# A Minibinder for a Bacterial 4Fe-4S Ferredoxin

The starting design was an 86-residue minibinder that lay against its target, a bacterial 4Fe-4S ferredoxin, mainly through its second and third helices.

Target sequence: MSGRSHYLGIPREKIPWYPTINPDLCTNCSACINFCANEVFAPGDAHPEVVNPMNCVVGCSACARECPAEAISFMSQKELVALLQKWRQELSSNK

Starting binder sequence: PKIKIEVPESFKDPEIKKLFTKLVKEAQDKINRELDDEDDLIVAPLKAKKTIEDLVDKARKEMKKKGLPTKAVNAFMADIMEQVGN

The two are predicted to dock like this:
């Protein structure tokens, strides 16, 4: 469904915006798998796994709200903006 | 900058369609009110995505109270997030 190779001209793999699951907090309830329409998560042996991190929509953290154990985290919005601004300046300089 | 969102056409249930039409209008109005002329290509879509998350979260909670399935609203959120900029 989603699998863009670039975000604002930046290679998607250069943008570390995707969920991280804390296995010490996760209760293996599958809420994240059932919630995310972009197939970022899949069942794993002990808990859900992030199998398609590049399918995560840059700037979306709704799965963290859905997780009842609060086991999902993302890089901060401030860090995301700074990273994107740095890449945008670099791309503009390469005419 | 102004951001335009369209209701996905794939939803057939009249109650779901009515809800999403209302959500799209609310999201579009709130996003455009909150965006500044100085917001650029990076900040504007991220602000819009946060507004969408807030509105959809409220809608999802209301659907749960009514016993409605939430899979459609999750797919709706993914669609409008894509429209805003992915």
């Amino acid at each position: 469904m989603s699998g863009r190779s670039h975000y604002l001209g930046i290679p998607r793999e250069k943008i570390p915006w995707y969920p991280t699951i804390n296995p010490d907090l996760c209760t293996n309830c599958s809420a994240c798998i059932n919630f995310c329409a972009n197939e970022v998560f899949a069942p794993g042996d002990a808990h859900p796994e992030v199998v398609n991190p590049m399918n995560c929509v840059v700037g979306c953290s709704a799965c963290a709200r859905e997780c009842p154990a609060e086991a999902i985290s993302f890089m901060s919005q401030k860090e995301l903006v700074a990273l994107l601004q740095k890449w945008r300046q670099e791309l503009s300089s390469n005419k | 900058p102004k951001i335009k969102i369209e209701v996905p056409e794939s939803f057939k249930d009249p109650e779901i369609k009515k809800l999403f039409t209302k959500l799209v209008k609310e999201a579009q109005d709130k996003i455009n009110r909150e965006l500044d002329d100085e917001d650029d290509l990076i900040v504007a879509p991220l602000k819009a995505k946060k507004t969408i998350e807030d509105l959809v979260d409220k809608a999802r909670k209301e659907m749960k109270k009514k016993g409605l399935p939430t899979k459609a609203v999750n797919a709706f959120m993914a669609d409008i997030m894509e429209q805003v900029g992915n």

At the beginning of helix 2, binder Ile42 and Leu46 met a target helix bearing Leu80, Val81, Leu84, Gln85 and Arg88. Further along, binder Lys49 and Glu53 lay against the target segment from Val57 to Ala62, while Glu53, Asp54, Arg60 and Lys64 formed salt bridges with target Arg65 or Glu66. Helix 3 reached target Phe35, Cys60, Ala62 and Arg4.

All structures and binding effects described here are model predictions, and experiments might show something different. Each candidate was made from the best design so far and compared with it.

## The edges of the interface

The first candidate, P45V, ranked far worse. Binder Pro45, early in helix 2, only grazed target Tyr7, and valine did the same. Elsewhere, binder Asp40 gained a hydrogen bond to Gln85 and Leu46 reached Val81, while Lys49 lost Val57. These shifts hardly explain so large a penalty. Proline may have mattered for the local backbone shape.

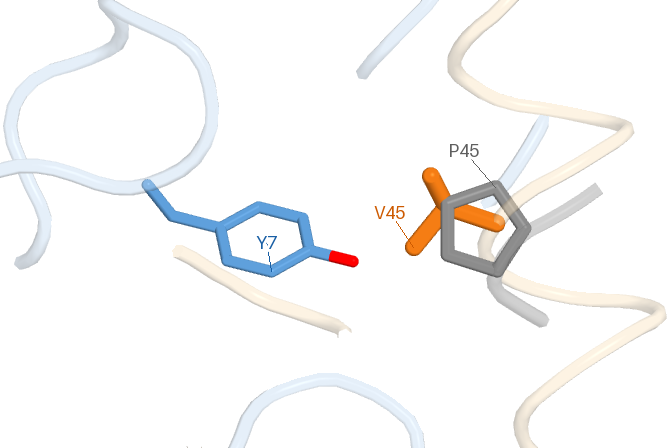
P45V near target Tyr7, with the old side chain in gray, the new one in orange and target residues in blue. Each close-up shows one of several predicted models, with close polar atoms joined by dashes; some don't hold up in repeat predictions, and the text doesn't count them.

N74V was predicted to impair binding severely. Binder Asn74 in helix 3 had rested against target Phe35, and with valine there the complex could not be modelled reliably. A nonpolar residue might seem a natural partner for an aromatic ring, but valine branches close to the backbone and may have fitted this site poorly.

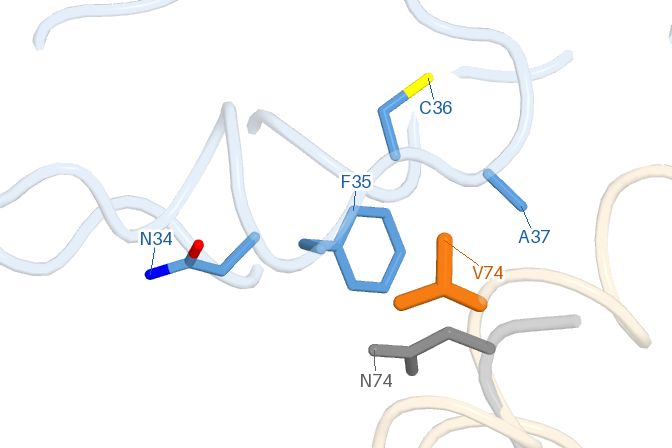
N74V overlaid on the earlier design's pose, with target Asn34, Phe35, Cys36 and Ala37.

Combining P45L, K49L and N86W gave a poorer predicted binder. Binder Leu45 reached target Leu8, as did Ile42. Trp86 made a backbone hydrogen bond to Arg4, which Asn86 had touched, lay against Tyr7, Leu8 and Val58, and hydrogen-bonded to the Val58 backbone. Leu49 kept Gly59 but lost lysine's contact with Val57 and its own hydrogen bond to Val58. That loss may have contributed, though no mutation was isolated. A broader interface had not produced a better prediction.

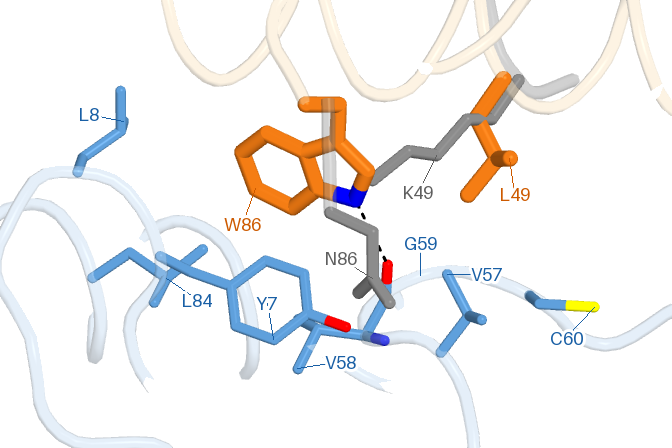
N86W and K49L with target Tyr7, Leu8, Val57 to Cys60 and Leu84.

## Helix 2 and its partners in helix 3

The candidate carrying P45A, E53D and E82D ranked far worse and had no dependable placement on the target. Binder Glu53 had hydrogen-bonded to the backbone of target Ser61 and paired with Arg65, while Glu82 had paired with Arg4. Aspartate keeps the charge but shortens the reach. Since Pro45 was also replaced, the penalty could not be assigned to either shortened side chain.

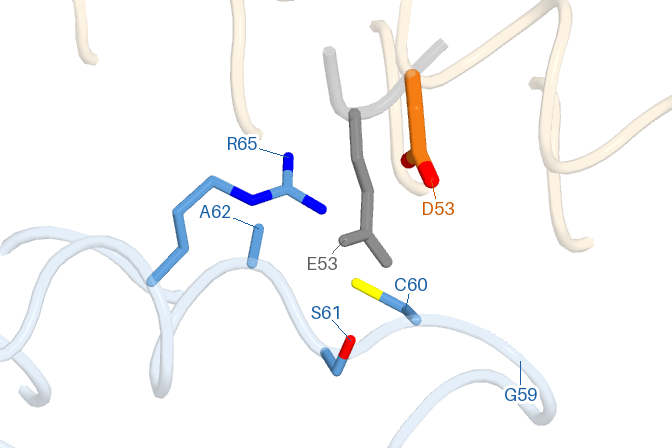
E53D beside target Gly59 to Ala62 and Arg65.

With L46I, the design was predicted to bind worse. Binder Leu46 had rested on target Leu80, and isoleucine touched Val58, Gln77, Val81 and Leu84 as well. Farther away, Arg60 lost its close packing against target Glu66. The wider contacts did not account for the result, but isoleucine branches at the beta carbon and may have suited this helical position less well than leucine.

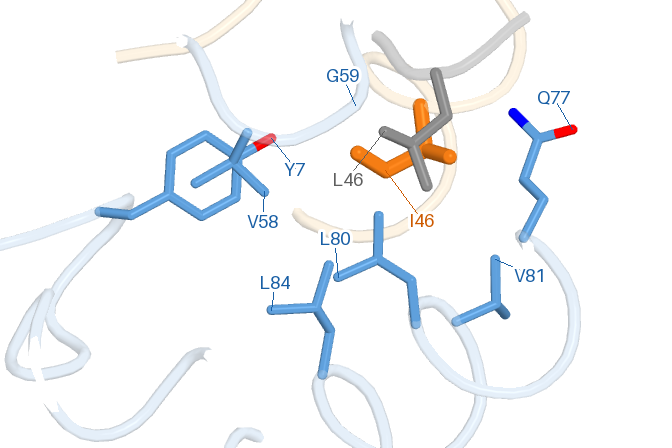
L46I among target Val58, Gln77, Leu80, Val81 and Leu84.

Together, K49W, N74V and G85Y were computed to be strongly unfavorable, and the binder's position became uncertain. Tryptophan replaced the flexible lysine that bonded to the target Val58 backbone, and tyrosine added bulk where binder Gly85 had just brushed Tyr7. N74V had already caused a similar result alone, so little could be learned about the two aromatic residues.

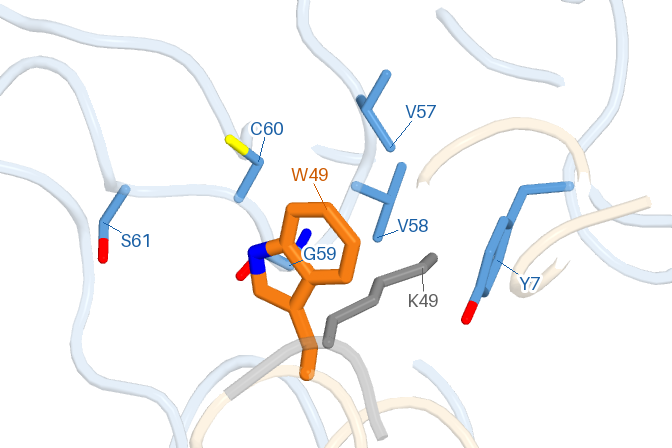
K49W beside target Tyr7 and Val57 to Ser61.

L41M, I42L and M77R made a much poorer predicted binder, again without a reliable complex. Binder Leu41 had been peripheral, but Ile42 had sat against target Val81, Leu84, Gln85 and Arg88, and Met77 against Phe35 and Ala62. Placing a charge against that last, nonpolar pair was plausibly costly, although arginine was not tested separately.

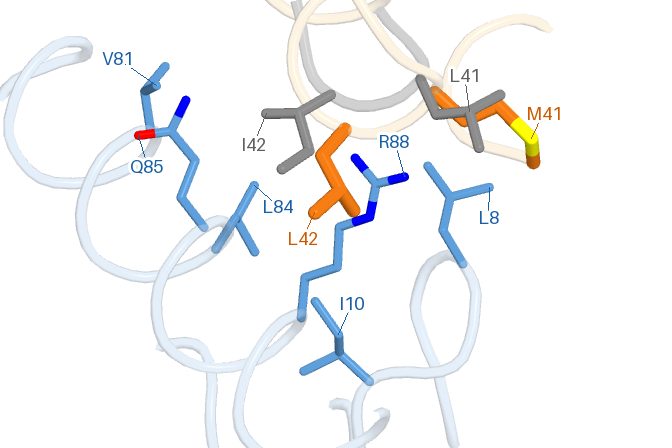
I42L and L41M near target Leu8, Val81, Leu84, Gln85 and Arg88.

The combination of K49R, K50L and N86H also ranked far worse, leaving no trustworthy arrangement to inspect. Binder Lys50 had made only glancing contact with target Arg65, and Asn86 had touched Arg4. Arginine preserved the charge at position 49, but its broad end may have fitted less well against the Val58 backbone. Either of the other mutations could also have been responsible.

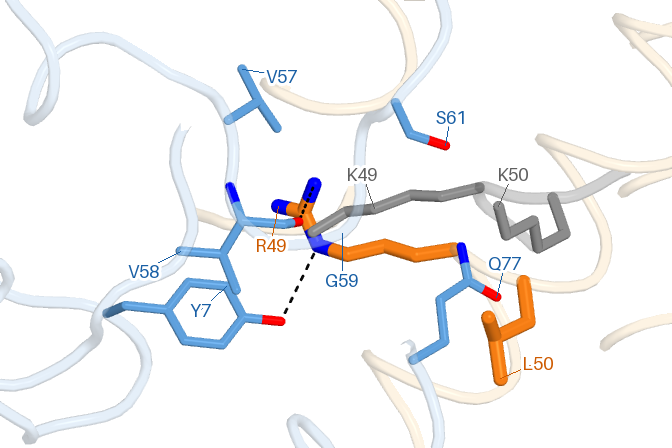
K49R and K50L near target Val57 to Gly59, Ser61 and Gln77.

## The loop before helix 2 and the target's long helix

D40F was predicted to impair binding. Neither aspartate nor phenylalanine at this binder loop position made a persistent target contact. Nearby, binder Asp39 gained a salt bridge to Arg88 and Leu41 settled against Leu8, which does not explain the decline. The new ring may simply have been left exposed where a charged group was better suited.

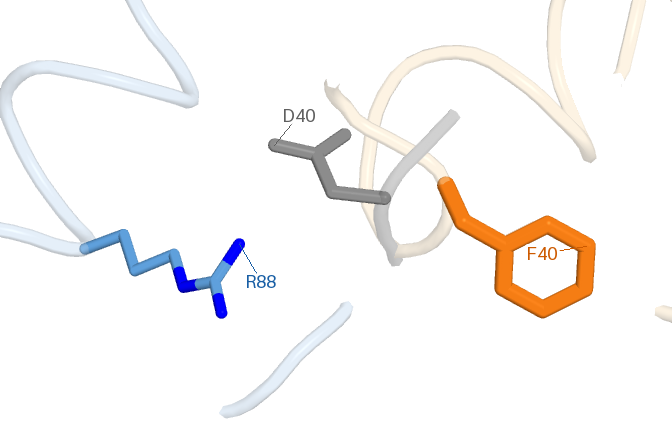
D40F near target Arg88.

L46V ranked far worse. The shorter binder side chain left target Leu80 and touched Gln77 and Val81 instead, while binder Lys49 shifted from Val57 to Val58. Like isoleucine, valine is beta-branched, which supported the inference that this position preferred the shape of leucine.

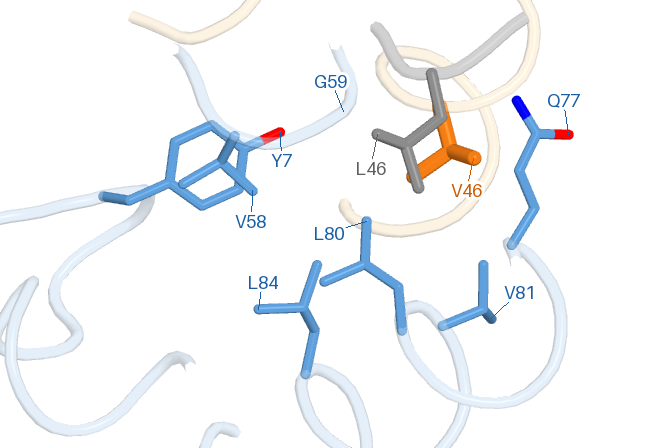
L46V with target Val58, Gln77, Leu80, Val81 and Leu84.

## Around target Arg65 and Glu66

R60M was computed to be highly unfavorable. Binder Arg60 had lain against target Phe35 and Glu66 and formed a salt bridge with the latter. With methionine, no reliable binding mode emerged. Methionine offers a long, flexible chain but no charge, so the result suggested that the ion pair, or arginine's particular fit against the ring, was important.

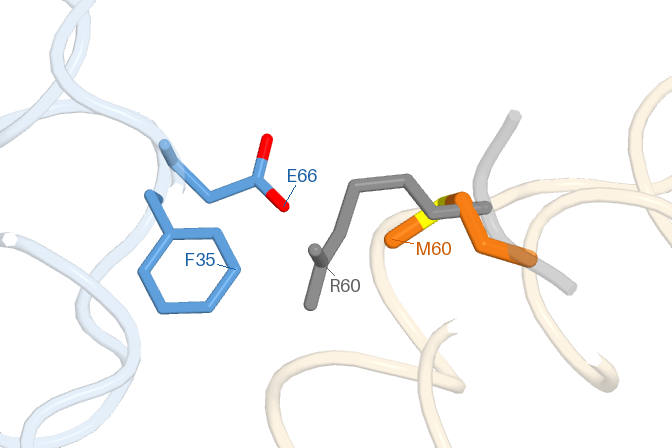
R60M beside target Phe35 and Glu66.

A candidate with L46H, K49Y and E53N was predicted to bind much worse and could not be placed with confidence. It put a polar ring where binder Leu46 had met target Leu80, replaced the lysine beside Val58, and removed the charge facing Arg65. Three neighboring turns of helix 2 changed at once, so their effects could not be separated.

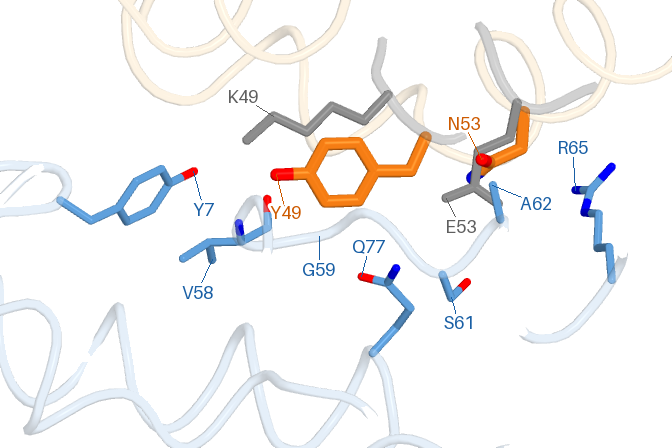
K49Y and E53N overlaid on the earlier design's pose, with target Val58, Gly59, Ser61, Ala62 and Arg65.

E53M was predicted to improve binding and became the best design so far. The binder gave up glutamate's hydrogen bond to the target Ser61 backbone and its salt bridge to Arg65. Methionine kept the contacts with Ser61 and Ala62 and also lay against Cys60 and Arg65. A long, nonpolar chain probably covered this surface without the cost of stripping water from a carboxylate. Binder Asp54 was still available to pair with Arg65.

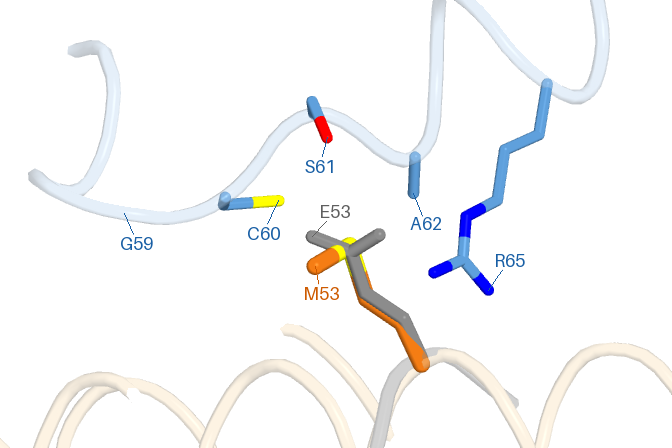
E53M against target Gly59, Cys60, Ser61, Ala62 and Arg65.

## Side-chain shape along both helices

L46V, now added to the Met53 design, ranked worse. Here valine kept the contact with target Leu80, and the distant salt bridge between binder Lys64 and target Glu66 was lost. Losing Leu80 therefore could not be the whole explanation for valine's effect, whereas a poorer fit of beta-branched residues remained plausible.

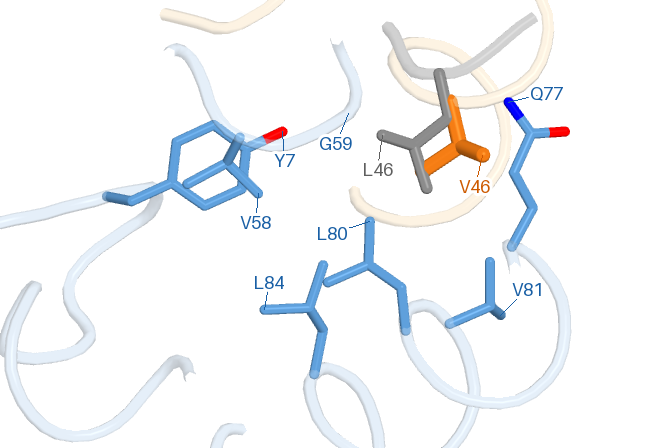
L46V near target Gln77, Leu80, Val81 and Leu84.

I42V, M81L and E82D together gave a better predicted binder, and all three were carried forward with Met53. Binder Val42 kept target Val81, Leu84 and Gln85 but no longer reached Arg88. Leu81 retained methionine's contact with Cys60. Asp82 preserved the salt bridge to Arg4 and also nestled against it. Elsewhere, binder Asp40 gained a hydrogen bond to Gln85, while Lys49 lost Val57 and Arg60 lost its packing against Glu66. The more compact side chains may have seated the helices better, but none could be credited individually.

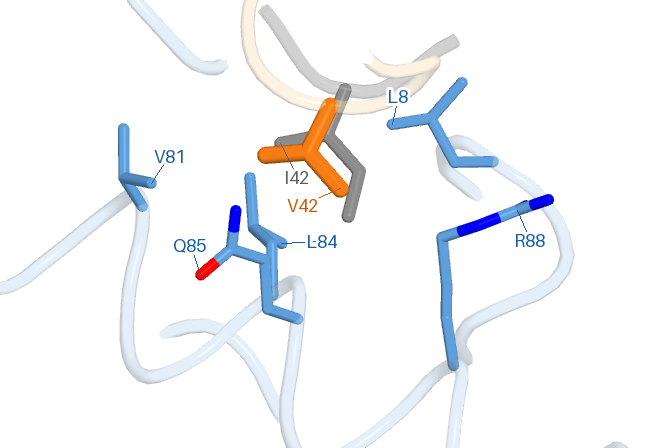
I42V facing target Leu8, Val81, Leu84, Gln85 and Arg88.

In this new background, P45F was computed to be strongly unfavorable. Phenylalanine reached target Leu8, where proline had only grazed Tyr7. Binder Lys49 also gained Tyr7, and Asp82 gained Val57. These added contacts did not explain the penalty. Every candidate that replaced Pro45 had ranked lower, consistent with a role for proline in shaping the start of helix 2.

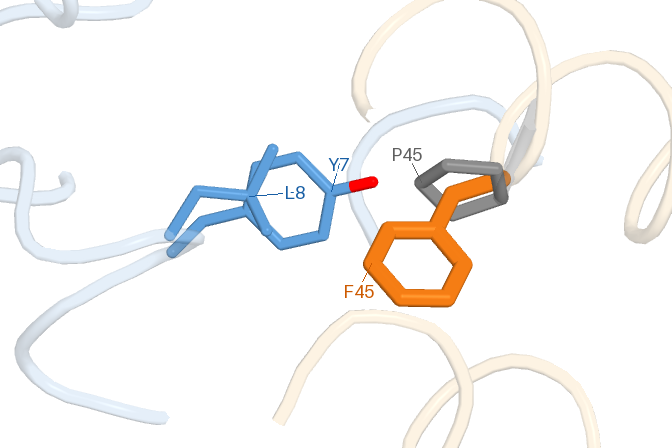
P45F beside target Tyr7 and Leu8.

The set A78H, L81M and N86Q was predicted to bind worse. Binder His78 lay against target Cys36 and Ala37, where alanine had made only faint contacts around Ala37. The restored Met81 still met Cys60, and Gln86 exchanged the Arg4 contact for a hydrogen bond between its backbone and that of Leu8. Binder Lys49 lost Gly59, and Asp82 lost its close packing against Arg4. These losses may have outweighed the gains, but the responsible mutation was unclear.

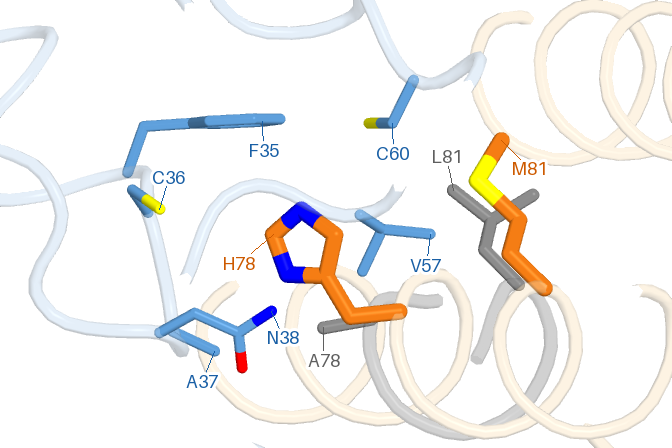
A78H and L81M near target Phe35 to Asn38, Val57 and Cys60.

L46V, applied to the design containing Val42, Met53, Leu81 and Asp82, again ranked worse. Valine traded target Leu80 for Gln77 and Val81, while binder Val42 gained Arg88. The predicted preference for leucine thus held in three backgrounds.

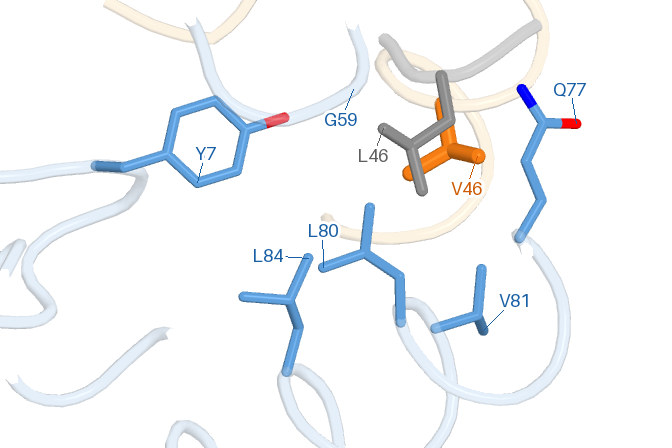
L46V with target Gly59, Gln77, Leu80, Val81 and Leu84.

## What the target wants from a binder

The best design overall carried I42V, E53M, M81L and E82D. It ranked far better than the starting design, and its interface was predicted with confidence.

Final binder sequence: PKIKIEVPESFKDPEIKKLFTKLVKEAQDKINRELDDEDDLVVAPLKAKKTIMDLVDKARKEMKKKGLPTKAVNAFMADILDQVGN

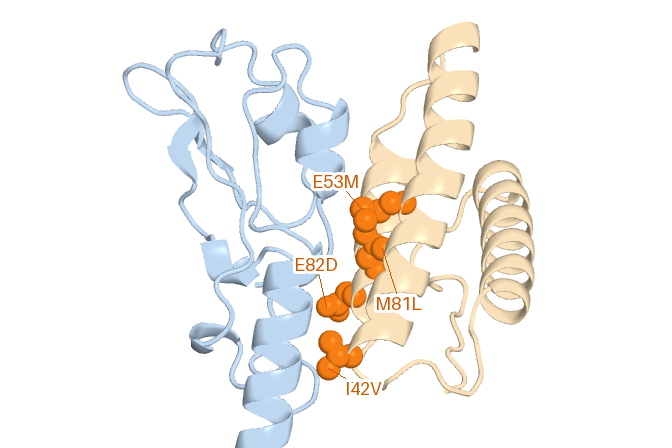
The final complex, with the target in pale blue, the binder in pale orange and the side chains that differ from the start as orange spheres.

The predictions favored a nonpolar center on the binder. Met53, the one mutation that helped on its own, covered target Cys60 to Ala62 and Arg65, alongside Leu81 against Cys60 and Met77 against Phe35 and Ala62. The target's long helix was best met by aliphatic residues, with Val42 and Val43 against Val81 and leucine at position 46 against Leu80.

Around this center, the favored design used complementary polar groups. Binder Arg60 and Lys64 paired with target Glu66, Asp54 and Asp57 with Arg65, and Asp82 with Arg4. Lys49 hydrogen-bonded to the Val58 backbone and Asp40 to Gln85, while Asn74 rested on Phe35 and Asn86 on Arg4.

The predictions argued against replacing Pro45, putting beta-branched residues at 46 or valine at 74, exchanging Arg60 for uncharged methionine, and adding an aromatic ring at 40. They also favored keeping Lys49 and Met77, though these were changed only in combinations. Larger side chains that merely touched more of the target were not rewarded.